Engineer: How does a minibinder grip a helical surface where greasy side chains lie among charged ones? The target is listed as cingulin from Streptococcus, possibly a single domain.

Target sequence: MQDKIDRINTEILKDQIALEDLEIDHQKKLKVLEEEYNLLEEDFYRIRTIFEQSAEAAHYDADYFNNPDGLATFYKALGDFSEAAETKFFEDRNQLTQKEEAILTDFSRKKGLLEEELNQKYYQRKRYFEEAES

Starting binder: DKRREEKDKKFKKLKKILKLLRRAFLSSDKKEKEELLEEAKDEAKKVQKELKKAKDDDGDDGVQFFESTLLVAISALVKYVVIIFFKLKKK

A model of the two together, with the target as the first chain:
């Protein structure tokens, strides 16, 4: 009987450690994902700023070059570049949202399985204790 | 951080390409426009190649998204410059 109690206690400890490790791994994944969101938004902001600065530089140069058709064409090109980058930004952000949903779903599933397994072992240990007292 | 420095270099190249395009579009001299557009195209294609290689080699998600976003912008730029350069040489 004591061998059974020692064995189940060892298994319970392993499951408790696995649950702690699962939580730590999950928080690590969420932190990495948050950093990815921040980098994506920072990079897009930098790209937009560069386009805005280029448009401003062209506006400042307008009198020197005296080419209003060329200026208009450059502004249209910048608009097209900005639209392409914005479309890709939102696509990438949506992919991160989907990745977040997958992380949350995987964690909830794994946690639920470990908690159920742990509860079954707690119940079995209780039965072993009751048998030893009888 | 090496990644921040590499990213900064790519942004500087983007600024250079846009400056070349600005001067090309604003120029009234056909020969100057052709030279500036050719240089802008060459620089843009170099950056495009570097971004495609980095995307293929990179296992880091953060760097992958940056380079993918910039790649789309540079690719649109290359396509636009090629079309204009072809029209300019044809006429």
């Amino acid at each position: 009987m004591q061998d059974k109690i020692d064995r189940i206690n060892t298994e319970i400890l392993k499951d408790q450690i696995a649950l702690e490790d699962l939580e730590i791994d999950h928080q690590k994944k969420l932190k990495v994902l948050e950093e990815e969101y921040n980098l994506l938004e920072e990079d897009f902001y930098r790209i937009r700023t560069i386009f805005e600065q280029s448009a401003e530089a062209a506006h400042y140069d307008a009198d020197y070059f005296n080419n209003p058709d060329g200026l208009a064409t450059f502004y249209k090109a910048l608009g097209d570049f900005s639209e392409a980058a914005e479309t890709k930004f939102f696509e990438d952000r949506n992919q991160l949202t989907q990745k977040e949903e997958a992380i949350l779903t995987d964690f909830s599933r794994k946690k639920g399985l470990l908690e159920e397994e742990l509860n079954q072992k707690y119940y079995q240990r209780k039965r072993y204790f009751e048998e030893a007292e009888s | 951080d090496k990644r921040r420095e590499e990213k900064d270099k790519k942004f500087k190249k983007l600024k250079k390409i846009l400056k070349l395009l600005r001067r090309a579009f604003l120029s009234s001299d056909k020969k100057e426009k052709e030279e500036l557009l050719e240089e802008a195209k060459d620089e843009a294609k170099k950056v495009q190649k570097e971004l495609k290689k980095a995307k293929d080699d990179d296992g880091d998600d953060g760097v992958q998204f940056f380079e993918s976003t910039l790649l789309v912008a540079i690719s649109a730029l290359v396509k636009y410059v090629v079309i204009i350069f072809f029209k300019l040489k044809k006429k």

Analyst: It has to cover nonpolar patches without stranding charges. Every structure and binding effect here is computed, not measured. Substitutions are always in the binder, and each variant is compared with the parent sequence, the best design so far.

Engineer: In helix 3, Thr69 touches target Ile47 and hydrogen-bonds to Asp92, while Val72 meets target Ala84 and Lys88. Can p.Thr69His with p.Val72Gln out-bind the parent sequence?

Analyst: No, it is predicted to fall far short, with no reliable pose. Larger polar groups may fit this stretch poorly.

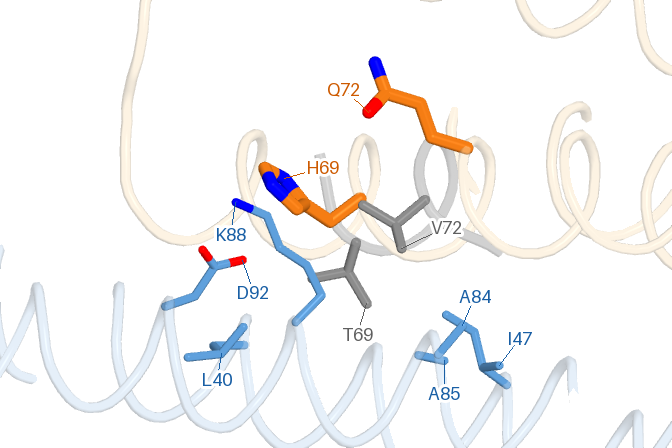
Substitutions p.Thr69His and p.Val72Gln overlaid on the parent pose near target Ile47 and Lys88, with old side chains gray, new ones orange and target residues blue. These views use one predicted model apiece and draw its polar contacts as dashes; the text goes by what most predictions agree on, which may be fewer bonds.

Engineer: Leu26 in helix 1 lies against target Asp61, Phe65 and Leu71; both it and loop residue Ser27 make backbone hydrogen bonds with target Asn67. What is expected of p.Leu26His with p.Ser27Arg?

Analyst: Probably much diminished binding. No convincing complex emerges, perhaps because histidine replaces leucine's nonpolar contact poorly.

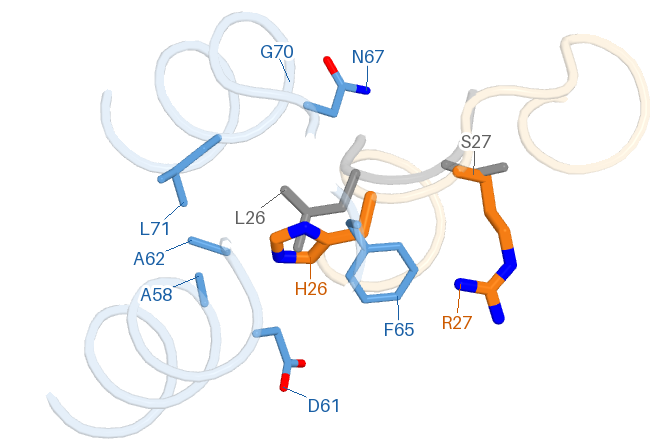
Substitutions p.Leu26His and p.Ser27Arg overlaid on the parent pose near target Phe65 and Asn67.

Engineer: Phe11 in helix 1 covers target Arg46, Ile47 and Ile50. Explain what p.Phe11Asp does together with p.Leu26Tyr.

Analyst: The pair severely impairs predicted binding and leaves the pose uncertain. Burying a carboxylate against isoleucines would be costly, though tyrosine may contribute.

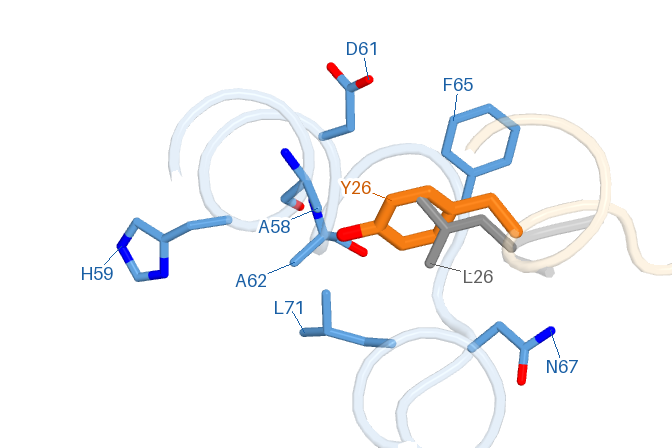
Substitution p.Leu26Tyr overlaid on the parent pose near target Phe65 and Leu71.

Engineer: Arg22 in helix 1 rests on target Ala57, Ala58 and Phe74 and pairs with Asp61. In helix 3, Phe66 touches target Asp43 and Leu70 grazes Ile47. Do p.Arg22Glu, p.Phe66Pro and p.Leu70Met strengthen binding?

Analyst: No, modelled binding gets far weaker, without a dependable pose. Glutamate could repel Asp61, and proline could distort the helix.

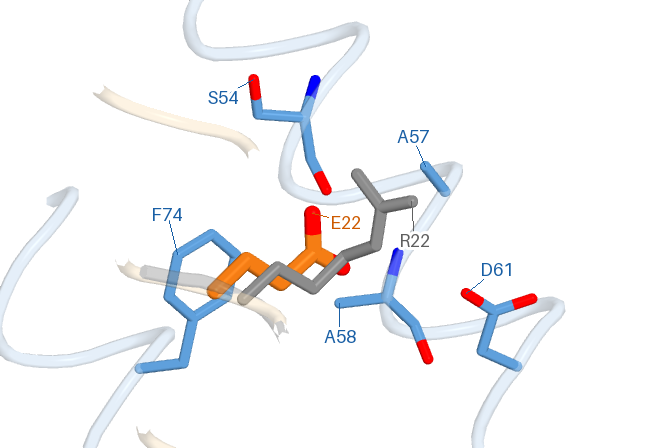
Substitution p.Arg22Glu overlaid on the parent pose near target Asp61 and Phe74.

Engineer: In helix 3, Ser68 brushes target Lys88, and Ala76 brushes Phe81 and Ala84. What is the net effect of p.Ser68Tyr and p.Ala76Trp with p.Leu26Ser?

Analyst: A large predicted loss. Tyrosine reaches Lys88 and tryptophan Phe81, but binder Leu18 and Leu21 lose Phe81, and serine gives up target Phe65 and Leu71. The added bulk may displace useful packing.

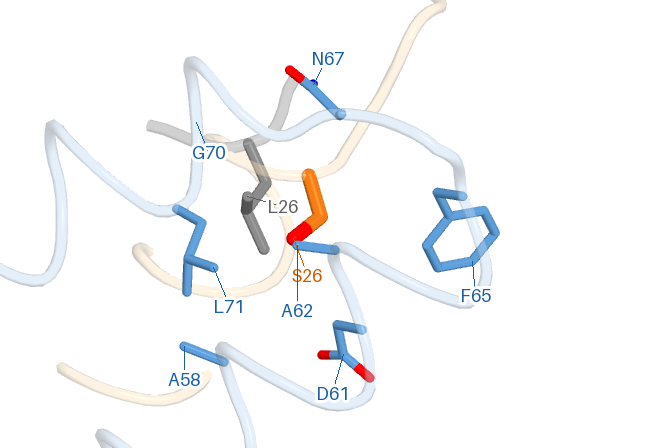
Substitution p.Leu26Ser near target Asp61, Phe65 and Leu71.

Engineer: Tyr80 in helix 3 lies on target Ala77 and Phe81. Does p.Tyr80Arg with p.Arg22Leu help or hurt?

Analyst: It hurts, by prediction. Leu22 keeps the packing but loses the salt bridge. Arg80 pairs with target Asp80, yet leaves Phe81 and approaches positive Lys76, plausibly a poor trade.

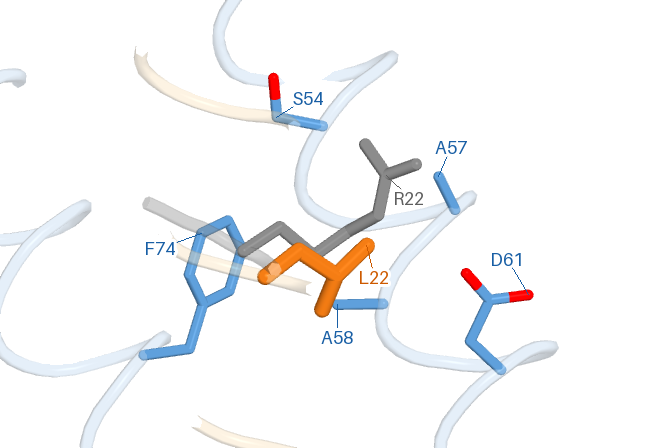
Substitution p.Arg22Leu near target Ala58, Asp61 and Phe74.

Engineer: Leu77 in helix 3 also contacts target Phe81. Can p.Leu77Lys with p.Leu26Lys and p.Phe66Tyr beat the parent sequence?

Analyst: No, it trails badly in the prediction, with no settled pose. Both lysines put charge where leucines met aromatic rings, a likely penalty.

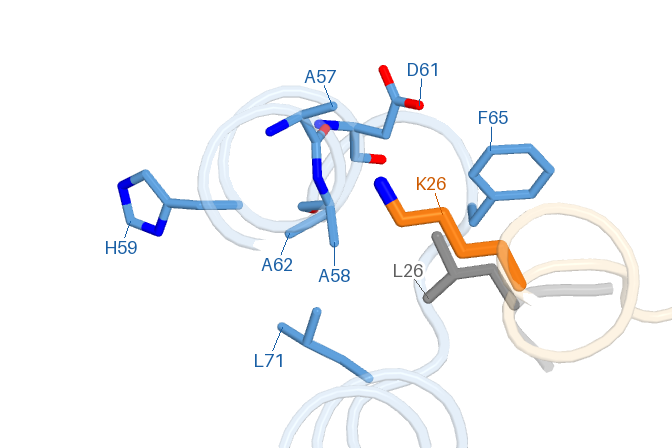
Substitution p.Leu26Lys overlaid on the parent pose near target Asp61 and Phe65.

Engineer: Lys7 in helix 1 forms a salt bridge with target Asp43. What should we expect from p.Lys7Glu, p.Phe11Thr and p.Leu77Gly?

Analyst: Probably far weaker binding. Glu7 faces Asp43's like charge and pairs with target Arg46, which binder Asp8 loses. Thr11 retains only Ile50 and Gly77 hardly reaches Phe81, so lost nonpolar contact probably matters too.

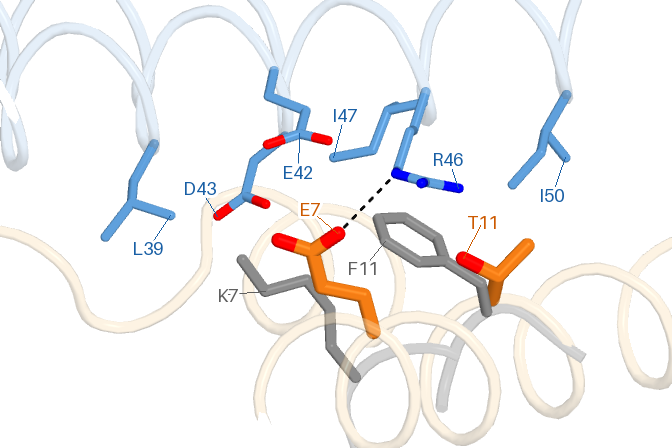
Substitutions p.Phe11Thr and p.Lys7Glu near target Asp43, Arg46 and Ile50.

Engineer: Phe25 in helix 1 touches target Gly70, Thr73 and Phe74, its backbone bonding to Asn67. Binder Phe65 in helix 3 touches target Leu40, Asp92 and Leu96. What do p.Phe25Tyr, p.Leu26Val and p.Phe65Arg do?

Analyst: They sharply impair computed binding. Tyr25 shifts toward target Ala77, and Val26 packs only against Ala62. Arg65 pairs with target Glu36 but abandons both leucines, which a salt bridge may not repay.

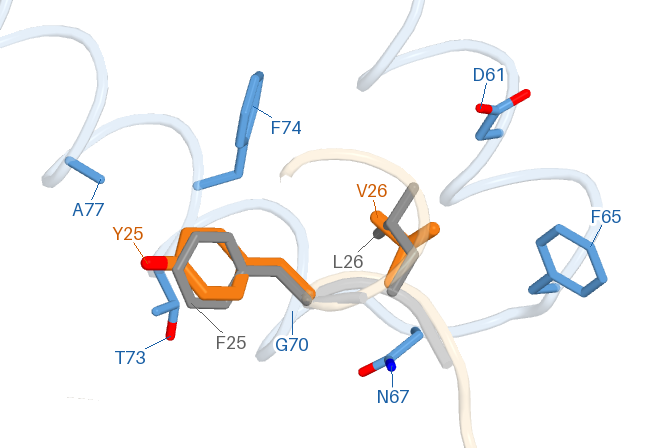
Substitutions p.Leu26Val and p.Phe25Tyr near target Phe65, Thr73 and Phe74.

Engineer: Do p.Phe25Leu and p.Leu77Ile, at the contacts with target Phe74 and Phe81, strengthen binding?

Analyst: No, predicted binding is much weaker, with no trustworthy pose. Both residues stay nonpolar, so shape may matter, but no contacts are available to explain it.

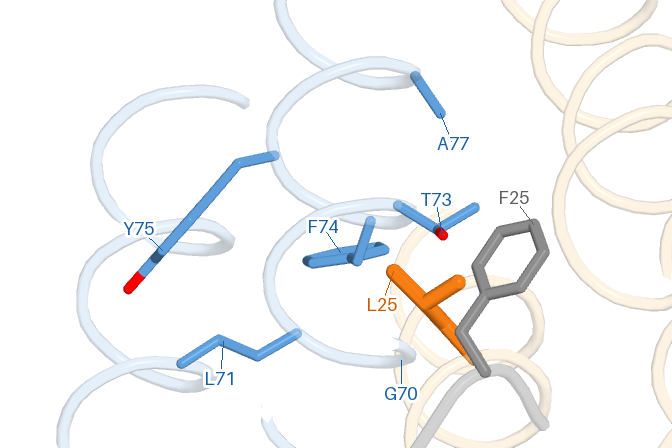
Substitution p.Phe25Leu overlaid on the parent pose near target Thr73 and Phe74.

Engineer: Ala73 in helix 3 skims target Phe51 and Ala85. What is the net effect of p.Ala73Ser with p.Leu26Phe and p.Ser27Ala?

Analyst: A predicted net loss. Phe26 spreads over target Ala58, Phe65, Leu71 and their neighbors, but Ala27 loses Asn67 and Ser73 makes only glancing contact. Broader contact at one position does not guarantee a better design.

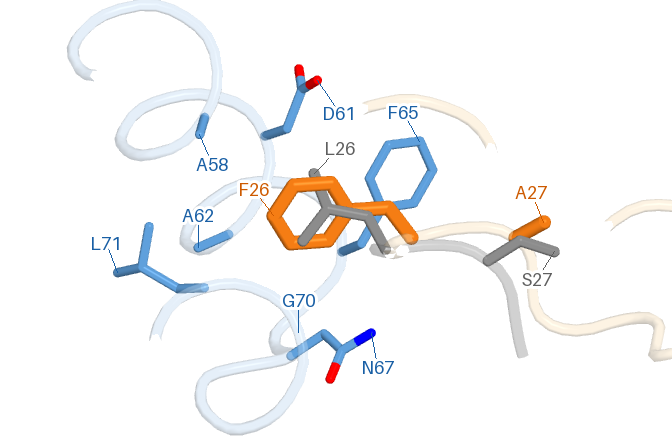
Substitutions p.Leu26Phe and p.Ser27Ala near target Phe65, Asn67 and Leu71.

Engineer: Back at the contacts with target Ile50, Leu71 and Phe81, do p.Phe11Ile, p.Leu26Tyr and p.Ala76Glu help or hurt?

Analyst: They hurt greatly in the model, which yields no firm pose. Glutamate beside Phe81 is one suspect among the three.

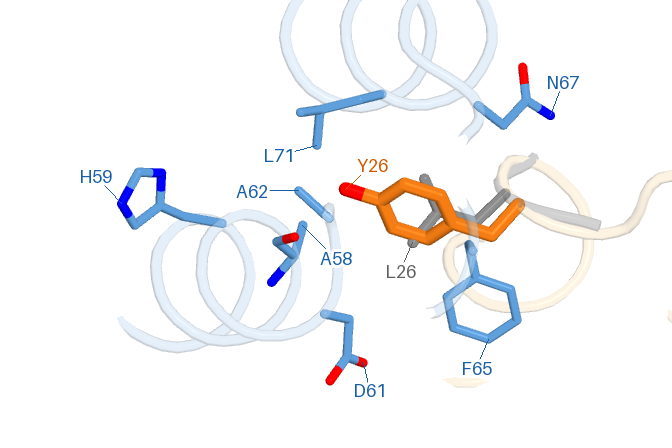
Substitution p.Leu26Tyr overlaid on the parent pose near target Ala62 and Leu71.

Engineer: Can p.Lys7Glu with p.Phe11Arg, facing target Asp43 and Arg46, out-bind the parent sequence?

Analyst: No, it is expected to fall well behind, and its placement is unresolved. Each new residue could meet a like charge.

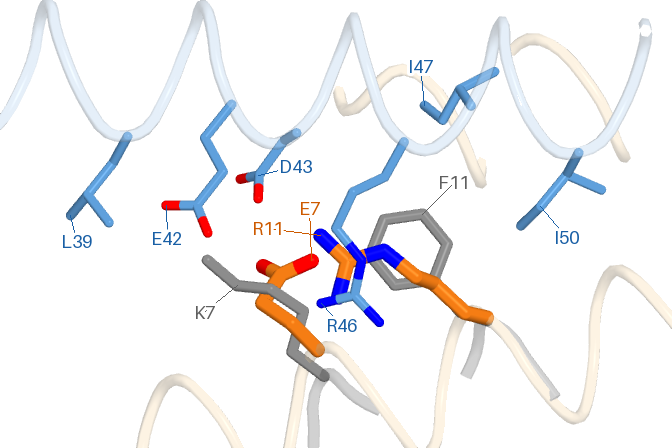
Substitutions p.Phe11Arg and p.Lys7Glu overlaid on the parent pose near target Asp43 and Arg46.

Engineer: Asp8 in helix 1 pairs with target Arg46, and Thr69 bonds to target Asp92. What is expected of p.Asp8Glu with p.Thr69Ile?

Analyst: Probably improved binding, and this becomes the parent sequence. Glu8 keeps the salt bridge. Ile69 gives up the hydrogen bond but adds target Ala85 and Phe89 to Ile47, while binder Ser27 loses Asn67. Filling a greasy pocket is the likely gain, though neither substitution appears alone.

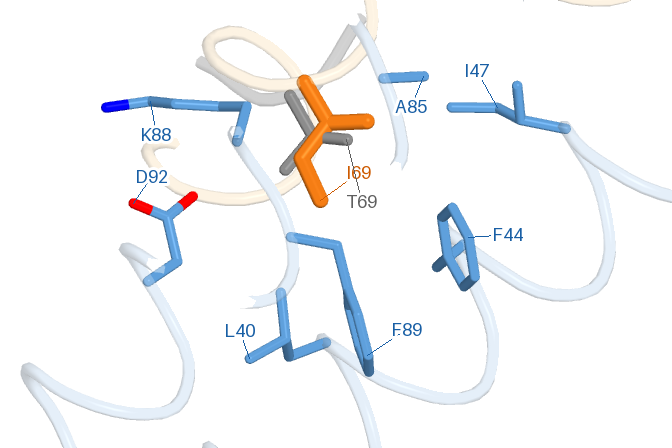
Substitution p.Thr69Ile near target Ile47, Ala85 and Phe89.

Engineer: From there, explain what p.Ile69Val, p.Ala76Arg and p.Tyr80Lys do at target Phe89 and Phe81.

Analyst: They greatly impair predicted binding. Val69 no longer reaches Phe89, Arg76 rests on target Ala84, and Lys80 exchanges its packing for a salt bridge with target Asp80. Charge again seems a poor replacement for nonpolar cover.

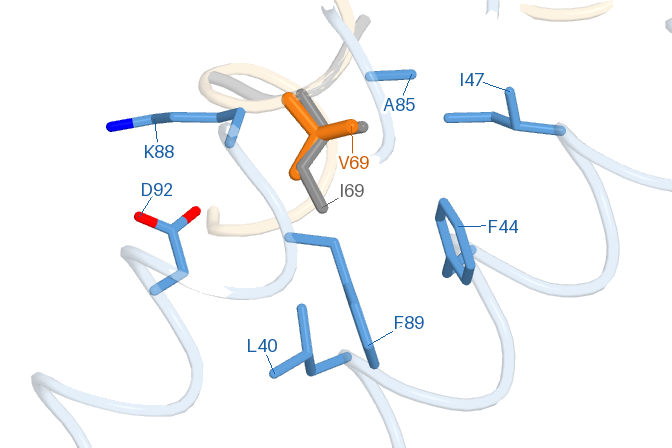
Substitution p.Ile69Val near target Ile47, Ala85 and Phe89.

Engineer: Arg22 still pairs with target Asp61, and Phe25 lies on target Thr73 and Phe74. Do p.Arg22Lys and p.Phe25Leu strengthen binding?

Analyst: No, computed binding weakens drastically, and no credible pose remains. Charge and greasiness are both conserved, so the cause is unclear.

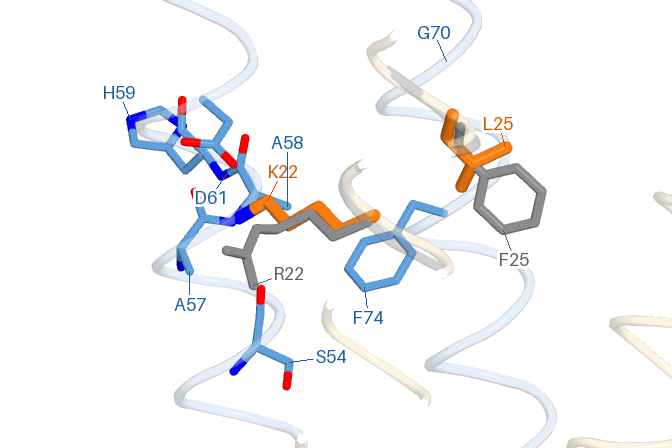
Substitutions p.Phe25Leu and p.Arg22Lys overlaid on the parent pose near target Asp61 and Phe74.

Engineer: Leu26 now touches target Asp61, Ala62, Gly70 and Leu71, and Leu70 still grazes target Ile47. What is the net effect of p.Leu26Phe with p.Leu70Lys?

Analyst: A heavy predicted loss, with the pose in doubt. Lysine may be unwelcome beside Ile47, although the earlier Phe26 variant also loses ground.

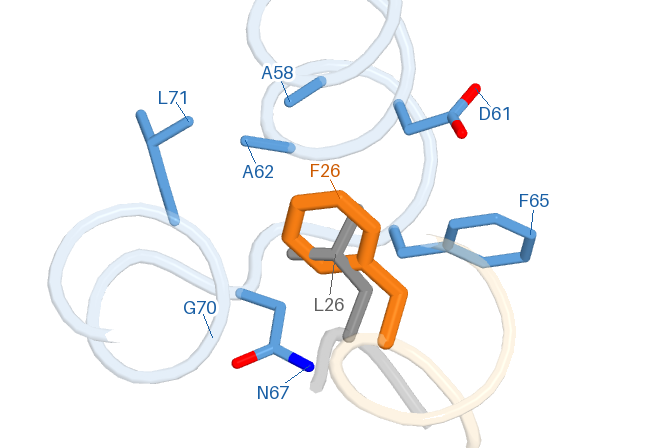
Substitution p.Leu26Phe near target Asp61, Ala62 and Leu71.

Engineer: Loop residue Ser28 has no steady target contact. Does p.Ser28Gln with p.Arg22Ser and p.Phe25Leu help or hurt?

Analyst: It helps, by prediction, and all three enter the parent sequence. Gln28 hydrogen-bonds to the backbone of target Phe65 and Asn66. Ser22 and Leu25 both keep Phe74, Leu25's backbone bonds to Asn67, and binder Arg23 takes over Asp61. Leu25 also appears in two much poorer variants, so its effect may depend on its neighbors.

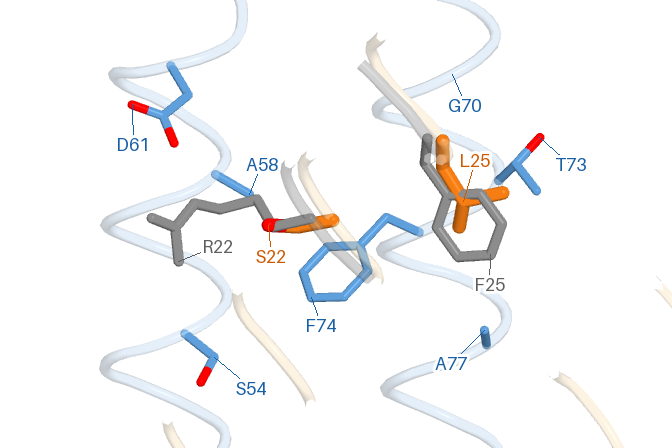
Substitutions p.Phe25Leu and p.Arg22Ser near target Asp61, Thr73 and Phe74.

Engineer: Leu25 sits on target Thr73 and Phe74, and binder Phe65 on target Leu40 and Leu96. Can p.Leu25Arg with p.Phe65Trp beat this parent sequence?

Analyst: No, it is predicted to fall far short, with no clear pose. Arginine may suit the aromatic patch poorly, or tryptophan may be too large.

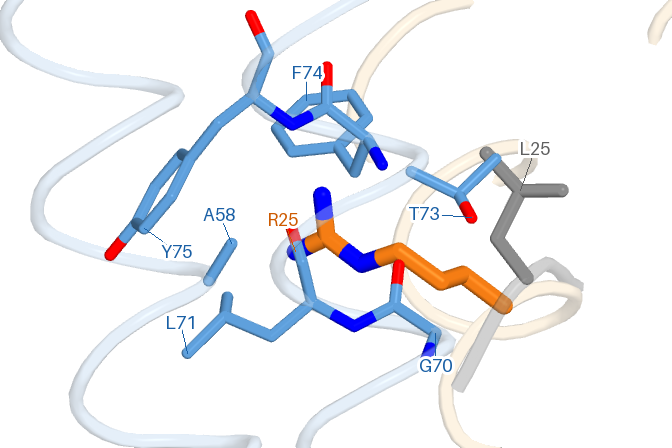
Substitution p.Leu25Arg overlaid on the parent pose near target Thr73 and Phe74.

Engineer: Which design is best overall?

Analyst: The one carrying p.Asp8Glu, p.Arg22Ser, p.Phe25Leu, p.Ser28Gln and p.Thr69Ile. It has a confidently modelled interface and is predicted to bind far better than the start.

Final binder: DKRREEKEKKFKKLKKILKLLSRALLSQDKKEKEELLEEAKDEAKKVQKELKKAKDDDGDDGVQFFESILLVAISALVKYVVIIFFKLKKK

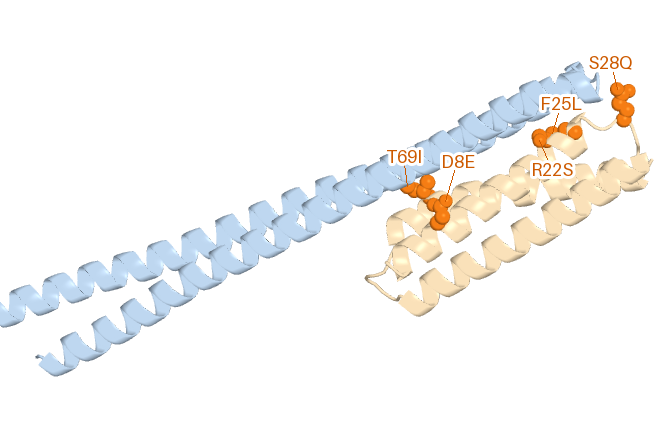
The final complex, with target pale blue, binder pale orange and side chains that differ from the start as orange spheres.

Engineer: What does this target want from a binder?

Analyst: The predictions favor nonpolar cover along both contacting helices. On helix 1, binder Phe11 covers target Ile47 and Ile50, Leu18 and Leu21 meet Phe81, Leu25 meets Phe74, and Leu26 meets Leu71. On helix 3, binder Phe65 covers target Leu40 and Leu96, Ile69 reaches Phe89, and Leu77 and Tyr80 flank Phe81.

Polar groups are favored at the edges: binder Lys7, Glu8 and Arg23 opposite target Asp43, Arg46 and Asp61, and Gln28 against the target's backbone near Asn66. Position 22 can be small in that setting.

The predictions disfavor charges on the nonpolar patches, trading packing for salt bridges, and replacing Phe11 or Leu26. Because every variant combines substitutions, these single-position preferences remain inferences.